The chemical problem at this site on a thioesterase family protein from Actinomycetes is how to cover a mixed surface. An exposed strand edge offers backbone hydrogen bonds, while greasy side chains lie beside acidic and other polar ones. All structures and outcomes here come from computation, with nothing measured in the laboratory.

Target sequence: MTPYSFGIVPRYAEIDQQGVVFNGHYLTWFDEACTGLFDHLRVSYADLIAEGVDMQVVHTEIDFRAPVRWREAVRIAVRCAHIGTTSFTLGFTVLGTDAEGIEKARVSGKNVYVVVSTSDWSKRPVPEAVRIALDSVAGQ

Starting minibinder sequence: MKEISFDMGGIRVRLIIERNGDDYTLKIDFEYDKEFFEMSRAERRAALRDVRAAIEELLKEVLR

Structure prediction before any mutation:
């Protein structure tokens, strides 16, 4: 099964004076990749809200090993690293292609999300539709 | 290692930066309080966006 990847080309505003993506922008990239994953898996955010739940990021880790440069197209591989009762973790790998055409990890990270009630903000179980969707990208 | 904490828009942020040579790791915890949950959905999304921007600005200063 082919894992999900979110393709991105650095925007000019994201580039620092040294010609590389400023490291803070990966937070936004991971948020975009998460949205892309759920769109790809046809998990409707509107349906989740209508069911009275939302998802909130509570923890982020990012490891910066190599820069991404201006005009360099990269992809962000997204996988589900863990599904708990009321939480789940997405893993992200920013893959760039070197001069020899070999794809290598530049930045990796994870986001931990908790599912919450929109009425009282207590933790709620991960919805079945979300669990099924995340199982399709687990461990990949 | 640097540790920075701030509150913005009902979100408490704790950020840890660990350097190892030219590599580094960023760890961020987000805690949400009653003020945040009393906002509309649009306001909550804007608050998270503003927090993310604040983190980006802090990183520019810390990592320059």
């Amino acid at each position: 099964m082919t894992p999900y990847s979110f393709g991105i080309v650095p925007r000019y505003a994201e580039i620092d004076q040294q010609g590389v993506v400023f490291n803070g922008h990966y937070l936004t990239w991971f948020d975009e990749a998460c949205t892309g994953l759920f769109d790809h898996l046809r998990v409707s955010y509107a349906d989740l809200i209508a069911e009275g739940v939302d998802m909130q990021v509570v923890h982020t880790e990012i490891d910066f090993r190599a820069p991404v440069r201006w005009r360099e197209a990269v992809r962000i591989a997204v996988r589900c690293a863990h599904i708990g009762t009321t939480s789940f973790t997405l893993g992200f790998t920013v893959l760039g292609t070197d001069a020899e055409g070999i794809e290598k990890a530049r930045v990796s990270g994870k986001n931990v999300y908790v599912v919450v009630s929109t009425s009282d903000w207590s933790k709620r179980p991960v919805p079945e539709a979300v669990r099924i969707a995340l199982d399709s990208v687990a461990g990949q | 290692m640097k540790e920075i904490s701030f509150d913005m828009g009902g979100i408490r942020v704790r950020l840890i930066i660990e350097r190892n040579g030219d590599d580094y790791t960023l760890k961020i915890d987000f805690e949400y309080d009653k003020e945040f949950f009393e906002m509309s959905r649009a306001e909550r999304r804007a608050a998270l966006r503003d927090v993310r921007a604040a983190i980006e600005e802090l990183l520019k200063e810390v990592l320059r």

The binder's third strand pairs with the target's edge from V58 to F64. Its first helix reaches target Q56 and W121, and its second lies across target F22, L27, D31 and Y45. Each mutant is built on, and compared with, the working design, meaning the best so far. Mutations always refer to the binder.

## Mutant 1

What does L59I+K60S do in the second helix?

Prediction: Binding is essentially unchanged. Both original side chains rest on target F22. I59 only grazes target N23 and G24, and S60 hardly reaches F22, suggesting that this packing contributes little.

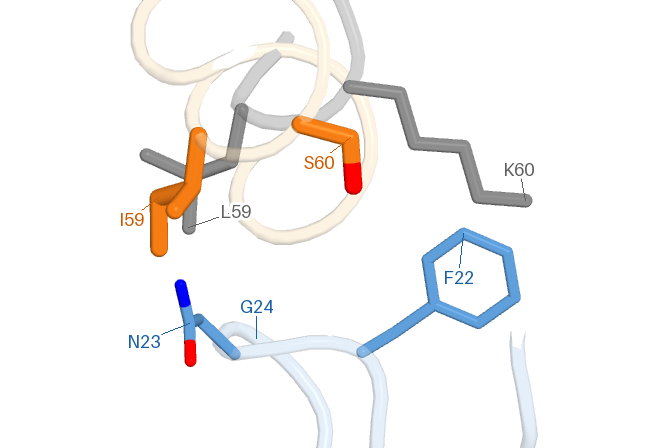
L59I+K60S near target F22, N23 and G24, with old side chains in gray, new ones in orange and target residues in blue. Here and below, any dashes link polar atoms that lie close in one sampled model; a bond that most other predictions lack is treated as absent in the text.

## Mutant 2

How does Y24W+E56G fare?

Prediction: It is predicted to bind better and becomes the working design. On the strand, W24 keeps the tyrosine's packing and backbone pairing with target F64 but drops its hydrogen bond to target N23. In the second helix, G56 gives up packing on target G24 and H25 and a hydrogen bond to target T28. These losses do not explain the gain, and neither mutation can be credited alone.

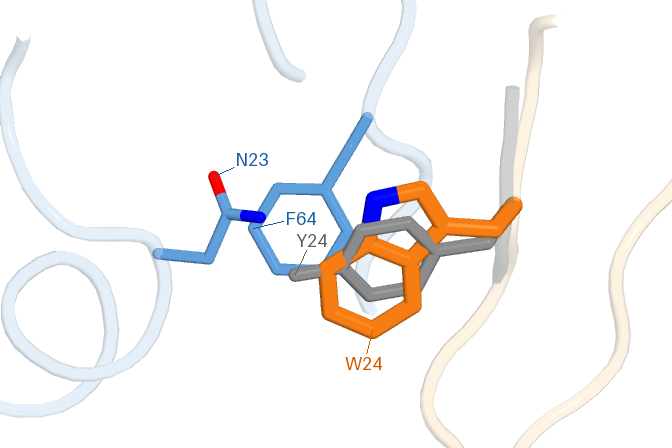
Y24W beside target N23 and F64.

## Mutant 3

What follows from F30Y+F37R+R52K?

Prediction: This is expected to be a stronger binder, and all three mutations carry forward. Y30 preserves the ring's packing on target V57 and V58, and R37 still lies against target W121. K52 retains a salt bridge to target D31 and contact with target L27. Elsewhere, binder Y32 gains a hydrogen bond to target Q56 and binder L63 meets target N23, so the benefit may be indirect.

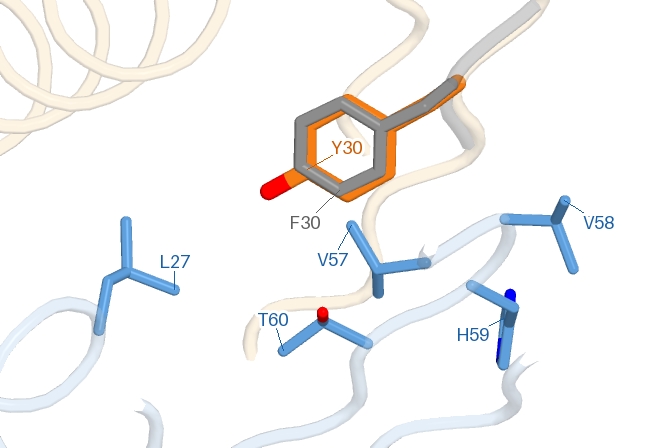
F30Y with target L27 and V57 through T60.

## Mutant 4

Does W24V+R37S+R44M alter the picture?

Prediction: The model sees little difference. V24 still pairs with and packs against target F64, while S37 and M44 both touch target W121. These contacts apparently do not require a large ring or a positive charge.

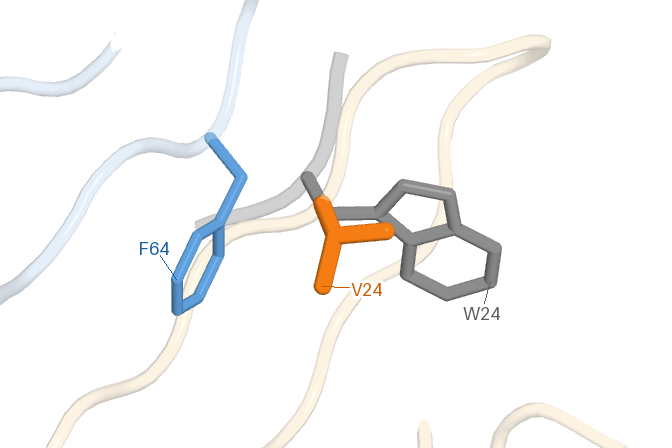
W24V next to target F64.

## Mutant 5

What is the effect of I28V+K34E+K60R?

Prediction: Expected binding holds level. The shorter V28 loses side-chain contact with target L27 and T60, but its backbone still bonds to target H59 and T60. Position 34 has no lasting target contact with either charge, and R60 takes over the lysine's place on target F22.

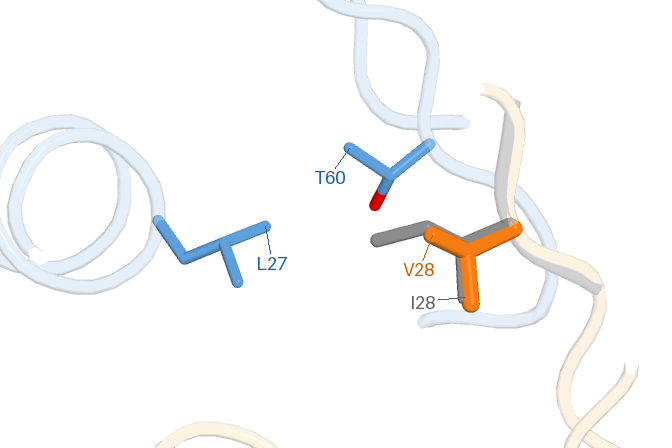
I28V near target L27 and T60.

## Mutant 6

How does Y32W+R41Q+L59V compare?

Prediction: It is predicted to bind worse. At the strand's end, Y32 hydrogen-bonds to target Q56 and the backbone of target V57; W32 keeps neighbouring packing but makes neither bond. Q41 trades a salt bridge with target D54 for a hydrogen bond and leaves target Y45 and I49. V59 stays on target N23. Poorer polar matching is a plausible cause.

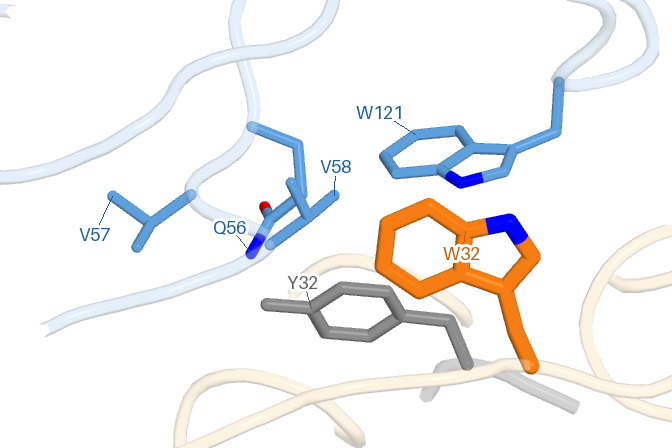
Y32W among target Q56, V57, V58 and W121.

## Mutant 7

What happens with L26I+Y32W+R44L?

Prediction: The result is a large predicted loss. The binder shifts on the target. I26 keeps its backbone pairing with target I62 but no longer packs on it. W32 bonds to the target V57 backbone this time, yet leaves target W121, as does L44. Binder R41 also loses its salt bridge to target D54. The combination seems to unsettle the fit broadly.

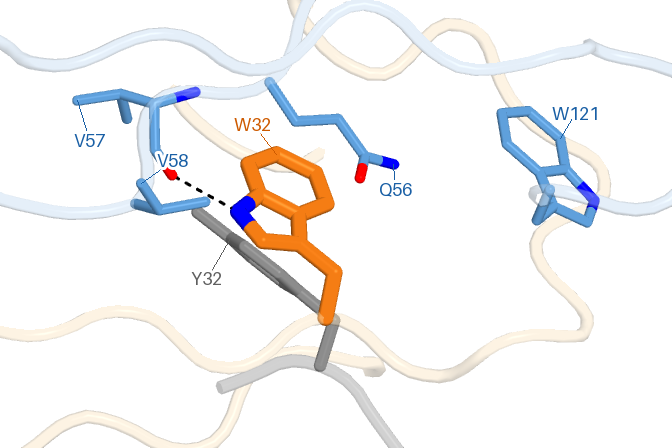
Y32W with target Q56, V57, V58 and W121.

## Mutant 8

Where does Y30I+R37L+K52S leave the design?

Prediction: It is far less likely to bind, by the model. In a displaced pose, I30 scarcely reaches target V58, losing the tyrosine's packing and backbone pairing. L37 only brushes target W121, and S52 is too short and uncharged to replace the salt bridge to target D31. Removing ring and charge together probably costs the binder its seating.

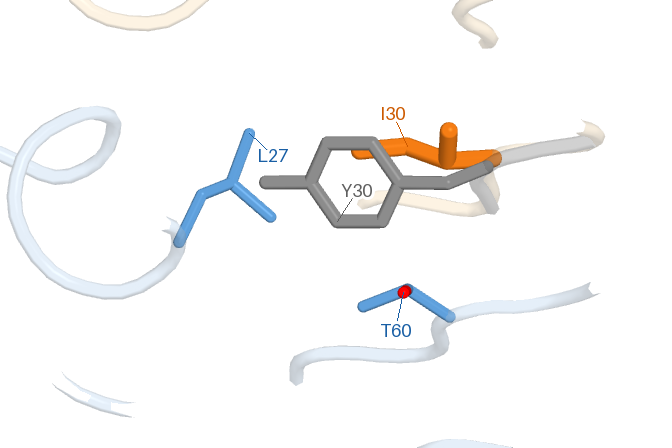
Y30I near target L27 and T60, with the old binder overlaid on the new pose.

## Mutant 9

What does R41Q+L48M+L63E do along the second helix?

Prediction: No clear change is expected. Q41 keeps contact with target I49 while losing target Y45 and the D54 salt bridge. M48, like leucine, just skims target Q56 and V57, and E63 turns packing on target N23 into a hydrogen bond. The arginine looks dispensable, which shifts suspicion in mutant 6 toward Y32W or L59V.

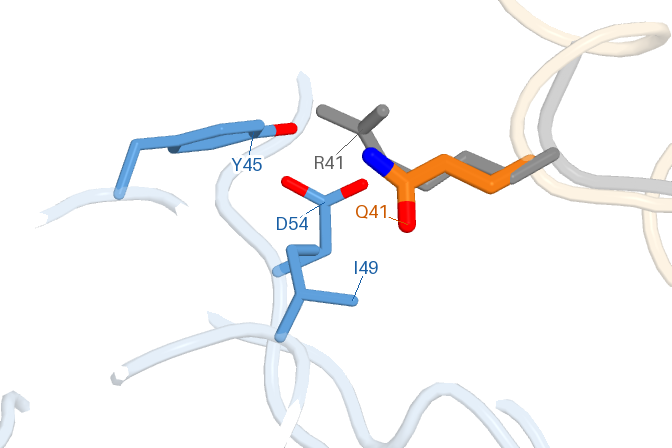
R41Q beside target Y45, I49 and D54.

## Mutant 10

What comes of L26S+D29G+F36W?

Prediction: This is expected to be a much weaker binder. It adopts a different pose, with S26 pairing with target F64 instead of I62 and packing on neither. G29 loses the hydrogen bond to target H59, and W36 moves from target Q56 and W121 to V57. Losing a greasy side chain and adding a flexible glycine may loosen the strand.

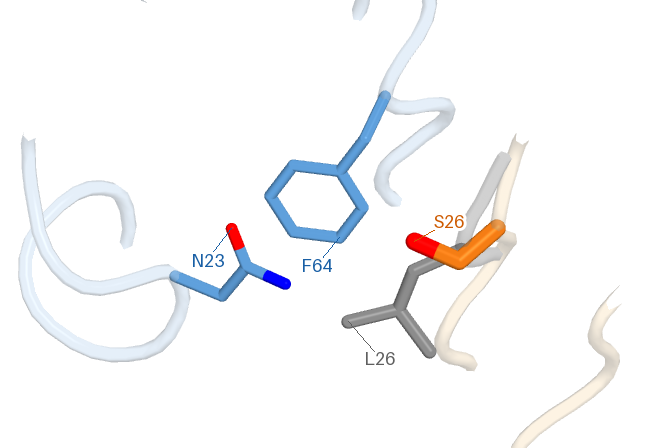
L26S near target N23 and F64, with the old binder overlaid on the new pose.

## Mutant 11

Does K27S+A54R make a difference?

Prediction: The computed outcome is about even. K27 lies against target E61, whereas S27 makes only glancing contact. Position 54, in the second helix, stays clear of the target. The lysine seems to add little despite its acidic neighbour.

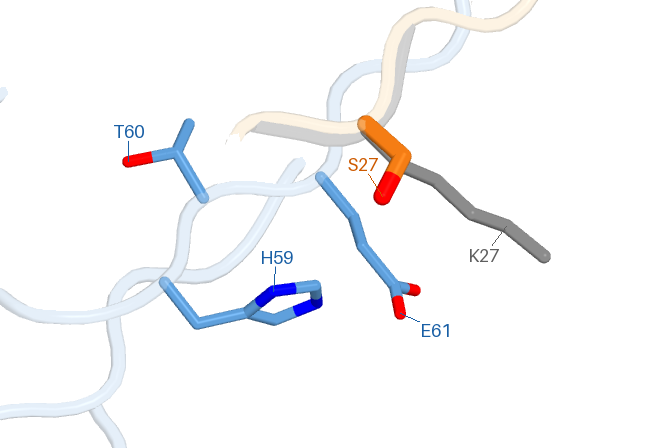
K27S opposite target H59, T60 and E61.

## Mutant 12

And what of K27S+A46Q?

Prediction: It is predicted to bind about as well as the working design. S27 again gives up packing on target E61, and position 46 finds no stable partner before or after. This supports reading position 27 as tolerant.

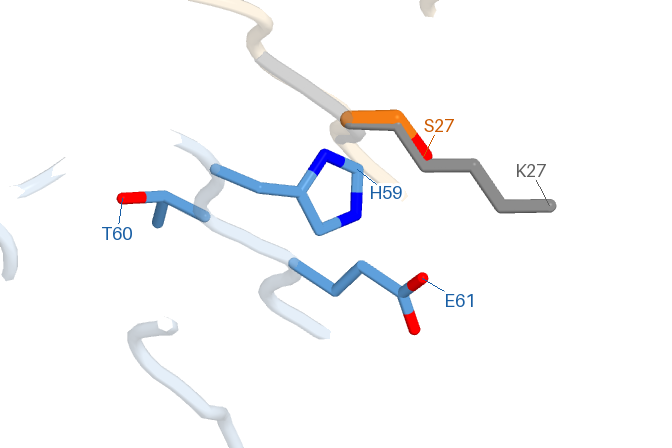
K27S alongside target H59, T60 and E61.

## Mutant 13

How does I28Q+Y32F+R41F perform?

Prediction: The combination is expected to hurt. Q28 adds a hydrogen bond to target T60 but leaves target L27. Lacking the hydroxyl, F32 loses the bonds to target Q56 and V57. F41 touches target I49 and T118 but cannot form the D54 salt bridge. Binder Y30 also lifts off target V57 and V58, so the strand's fit may suffer at several points.

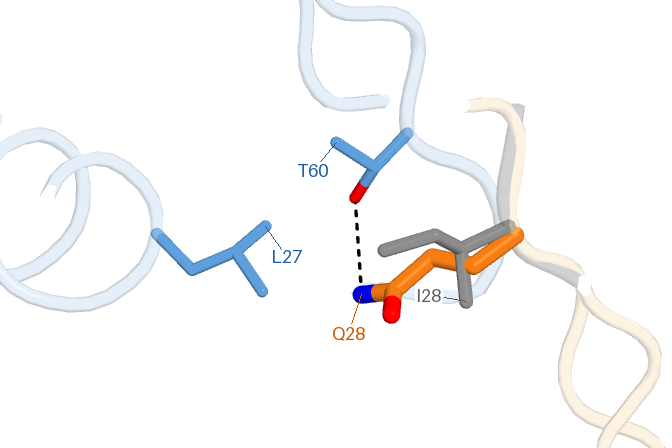
I28Q near target L27 and T60.

## Mutant 14

What results from D23S+R37E+R44M?

Prediction: There is no appreciable predicted gain or loss. S23, at the strand's start, still touches target R65. E37 and M44 both stay on target W121, with E37 adding a hydrogen bond. Even reversing the charge at position 37 appears acceptable.

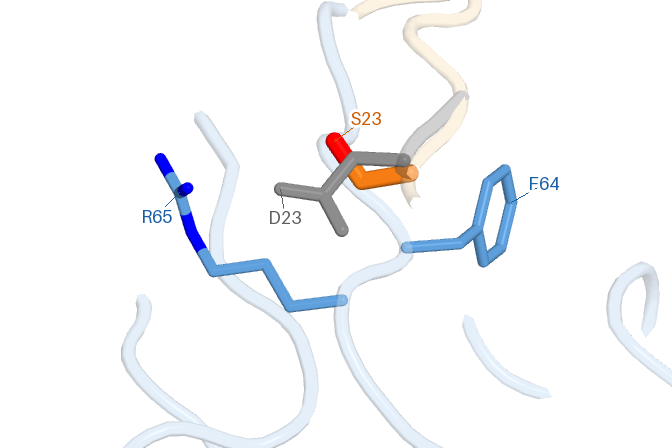
D23S by target F64 and R65.

## Mutant 15

What does D29R+R37H bring?

Prediction: Modelled binding stays much the same. R29 forfeits the hydrogen bond to target H59, while H37 remains on target W121. Binder Y32 and F36 slip off W121, and Y32 loses its bond to target Q56, so those particular contacts seem expendable here.

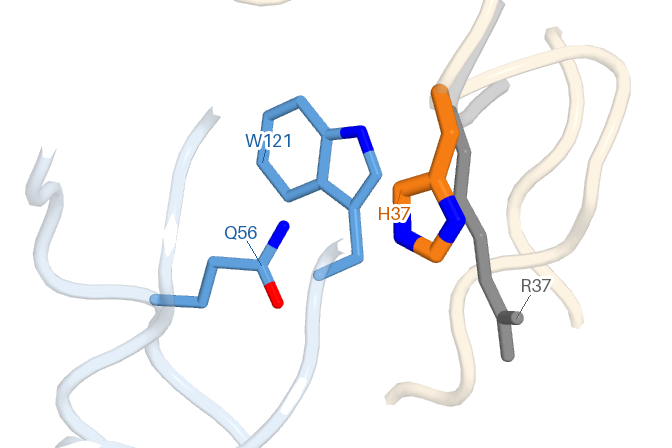
R37H near target Q56 and W121.

## Mutant 16

How does L26V+R37L+R41Q turn out?

Prediction: It is about as likely to bind, by the model. V26 stops packing on target I62 but keeps the backbone pairing and its contact with target F64. L37 rests on target W121, and Q41 holds target Y45 and I49 without the salt bridge. Tolerance of R37L here points to Y30I or K52S in mutant 8.

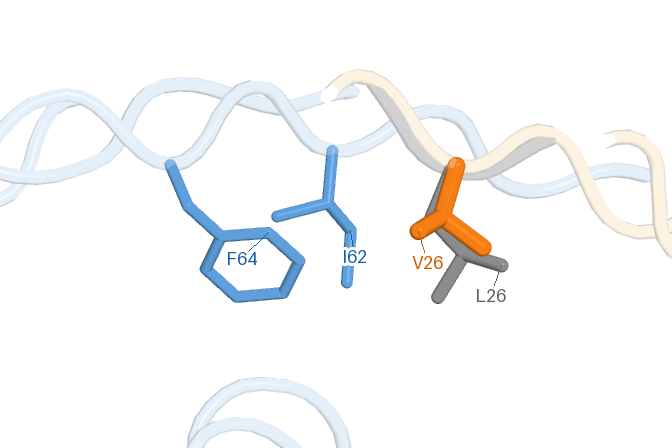
L26V beside target I62 and F64.

## Mutant 17

What is the effect of D23F+Y30N+K52E?

Prediction: This mutant is predicted to bind worse. F23 adds contact with target D63. N30 retains backbone pairing but loses the ring's packing on target V57 and V58. E52 hydrogen-bonds to target T28, yet puts a negative charge near target D31. Repulsion and lost packing could both contribute.

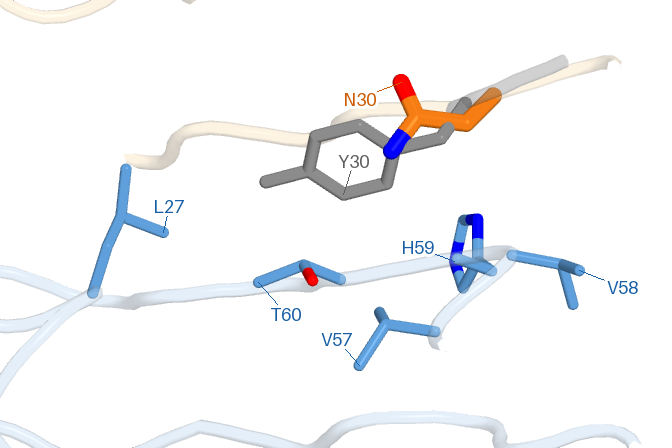
Y30N with target L27 and V57 through T60.

## Mutant 18

How does I28Q+F36W+K52F fare?

Prediction: A weaker binder is expected. Q28 hydrogen-bonds to target T60 and this time still touches target L27, while W36 keeps the phenylalanine's partners, target Q56 and W121. F52 covers target L27 and D31 but offers no countercharge. The missing salt bridge is a likely cost, though the other mutations may share the blame.

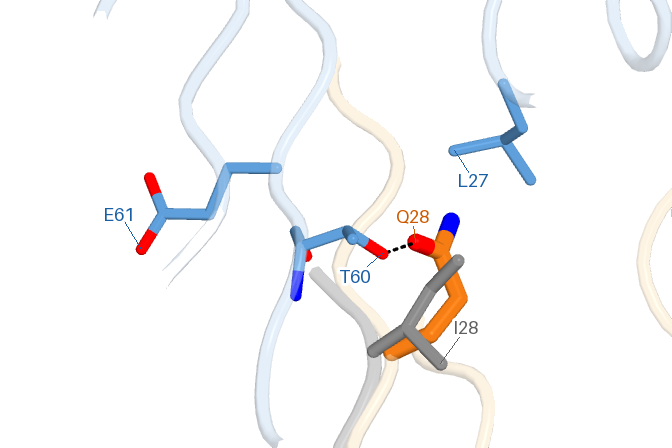
I28Q among target L27, T60 and E61.

## Mutant 19

What does T25Y+I55V+L63F do?

Prediction: Expected binding scarcely moves. On the strand, Y25 moves its hydrogen bond from target D63 to E61 and packs against both. In the second helix, V55 stays on target L27, and F63 adds target F64 to its N23 contact. The extra aromatic surface brings no evident advantage.

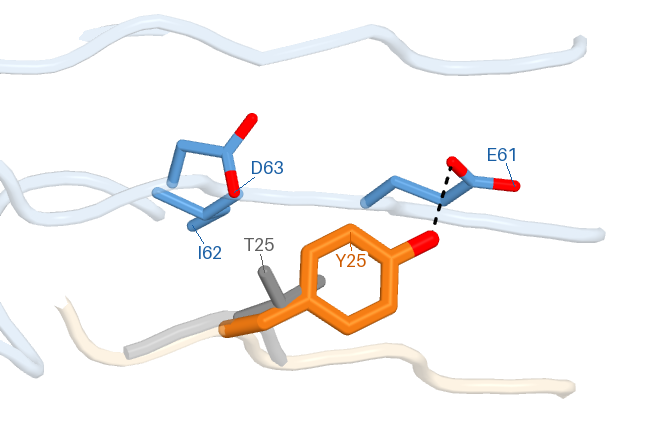
T25Y opposite target E61, I62 and D63.

## What the predictions favor

The best design overall is mutant 3, which carries Y24W+F30Y+F37R+R52K+E56G. It is predicted to bind better than the starting design, and its interface is modelled with confidence.

Final sequence: MKEISFDMGGIRVRLIIERNGDDWTLKIDYEYDKEFREMSRAERRAALRDVKAAIGELLKEVLR

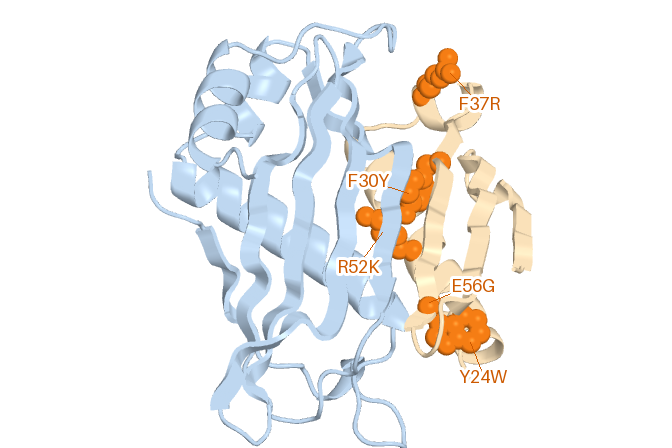
The final complex, with the target in pale blue, the binder in pale orange and side chains that differ from the start as orange spheres.

Because the mutations came in groups, preferences at single positions are inferences. The predictions favor backbone pairing from binder positions 24, 26, 28 and 30 to target F64, I62, T60 and V58. Along that strand they favor leucine or valine at 26, isoleucine or valine at 28, an aromatic ring at 30 over target V57 and V58, and tyrosine at 32 near target Q56 and V57. In the helices, they favor a positive side chain at 52 facing target D31, and phenylalanine at 36. Binder positions 23, 25, 27, 37 and 60 appear more forgiving, and 41 accepts glutamine.

The changes to avoid are those seen only in predicted losses, chiefly replacing Y32, removing the ring at 30, making 52 neutral or acidic, and introducing isoleucine or serine at 26, glutamine at 28, glycine at 29 or tryptophan at 36.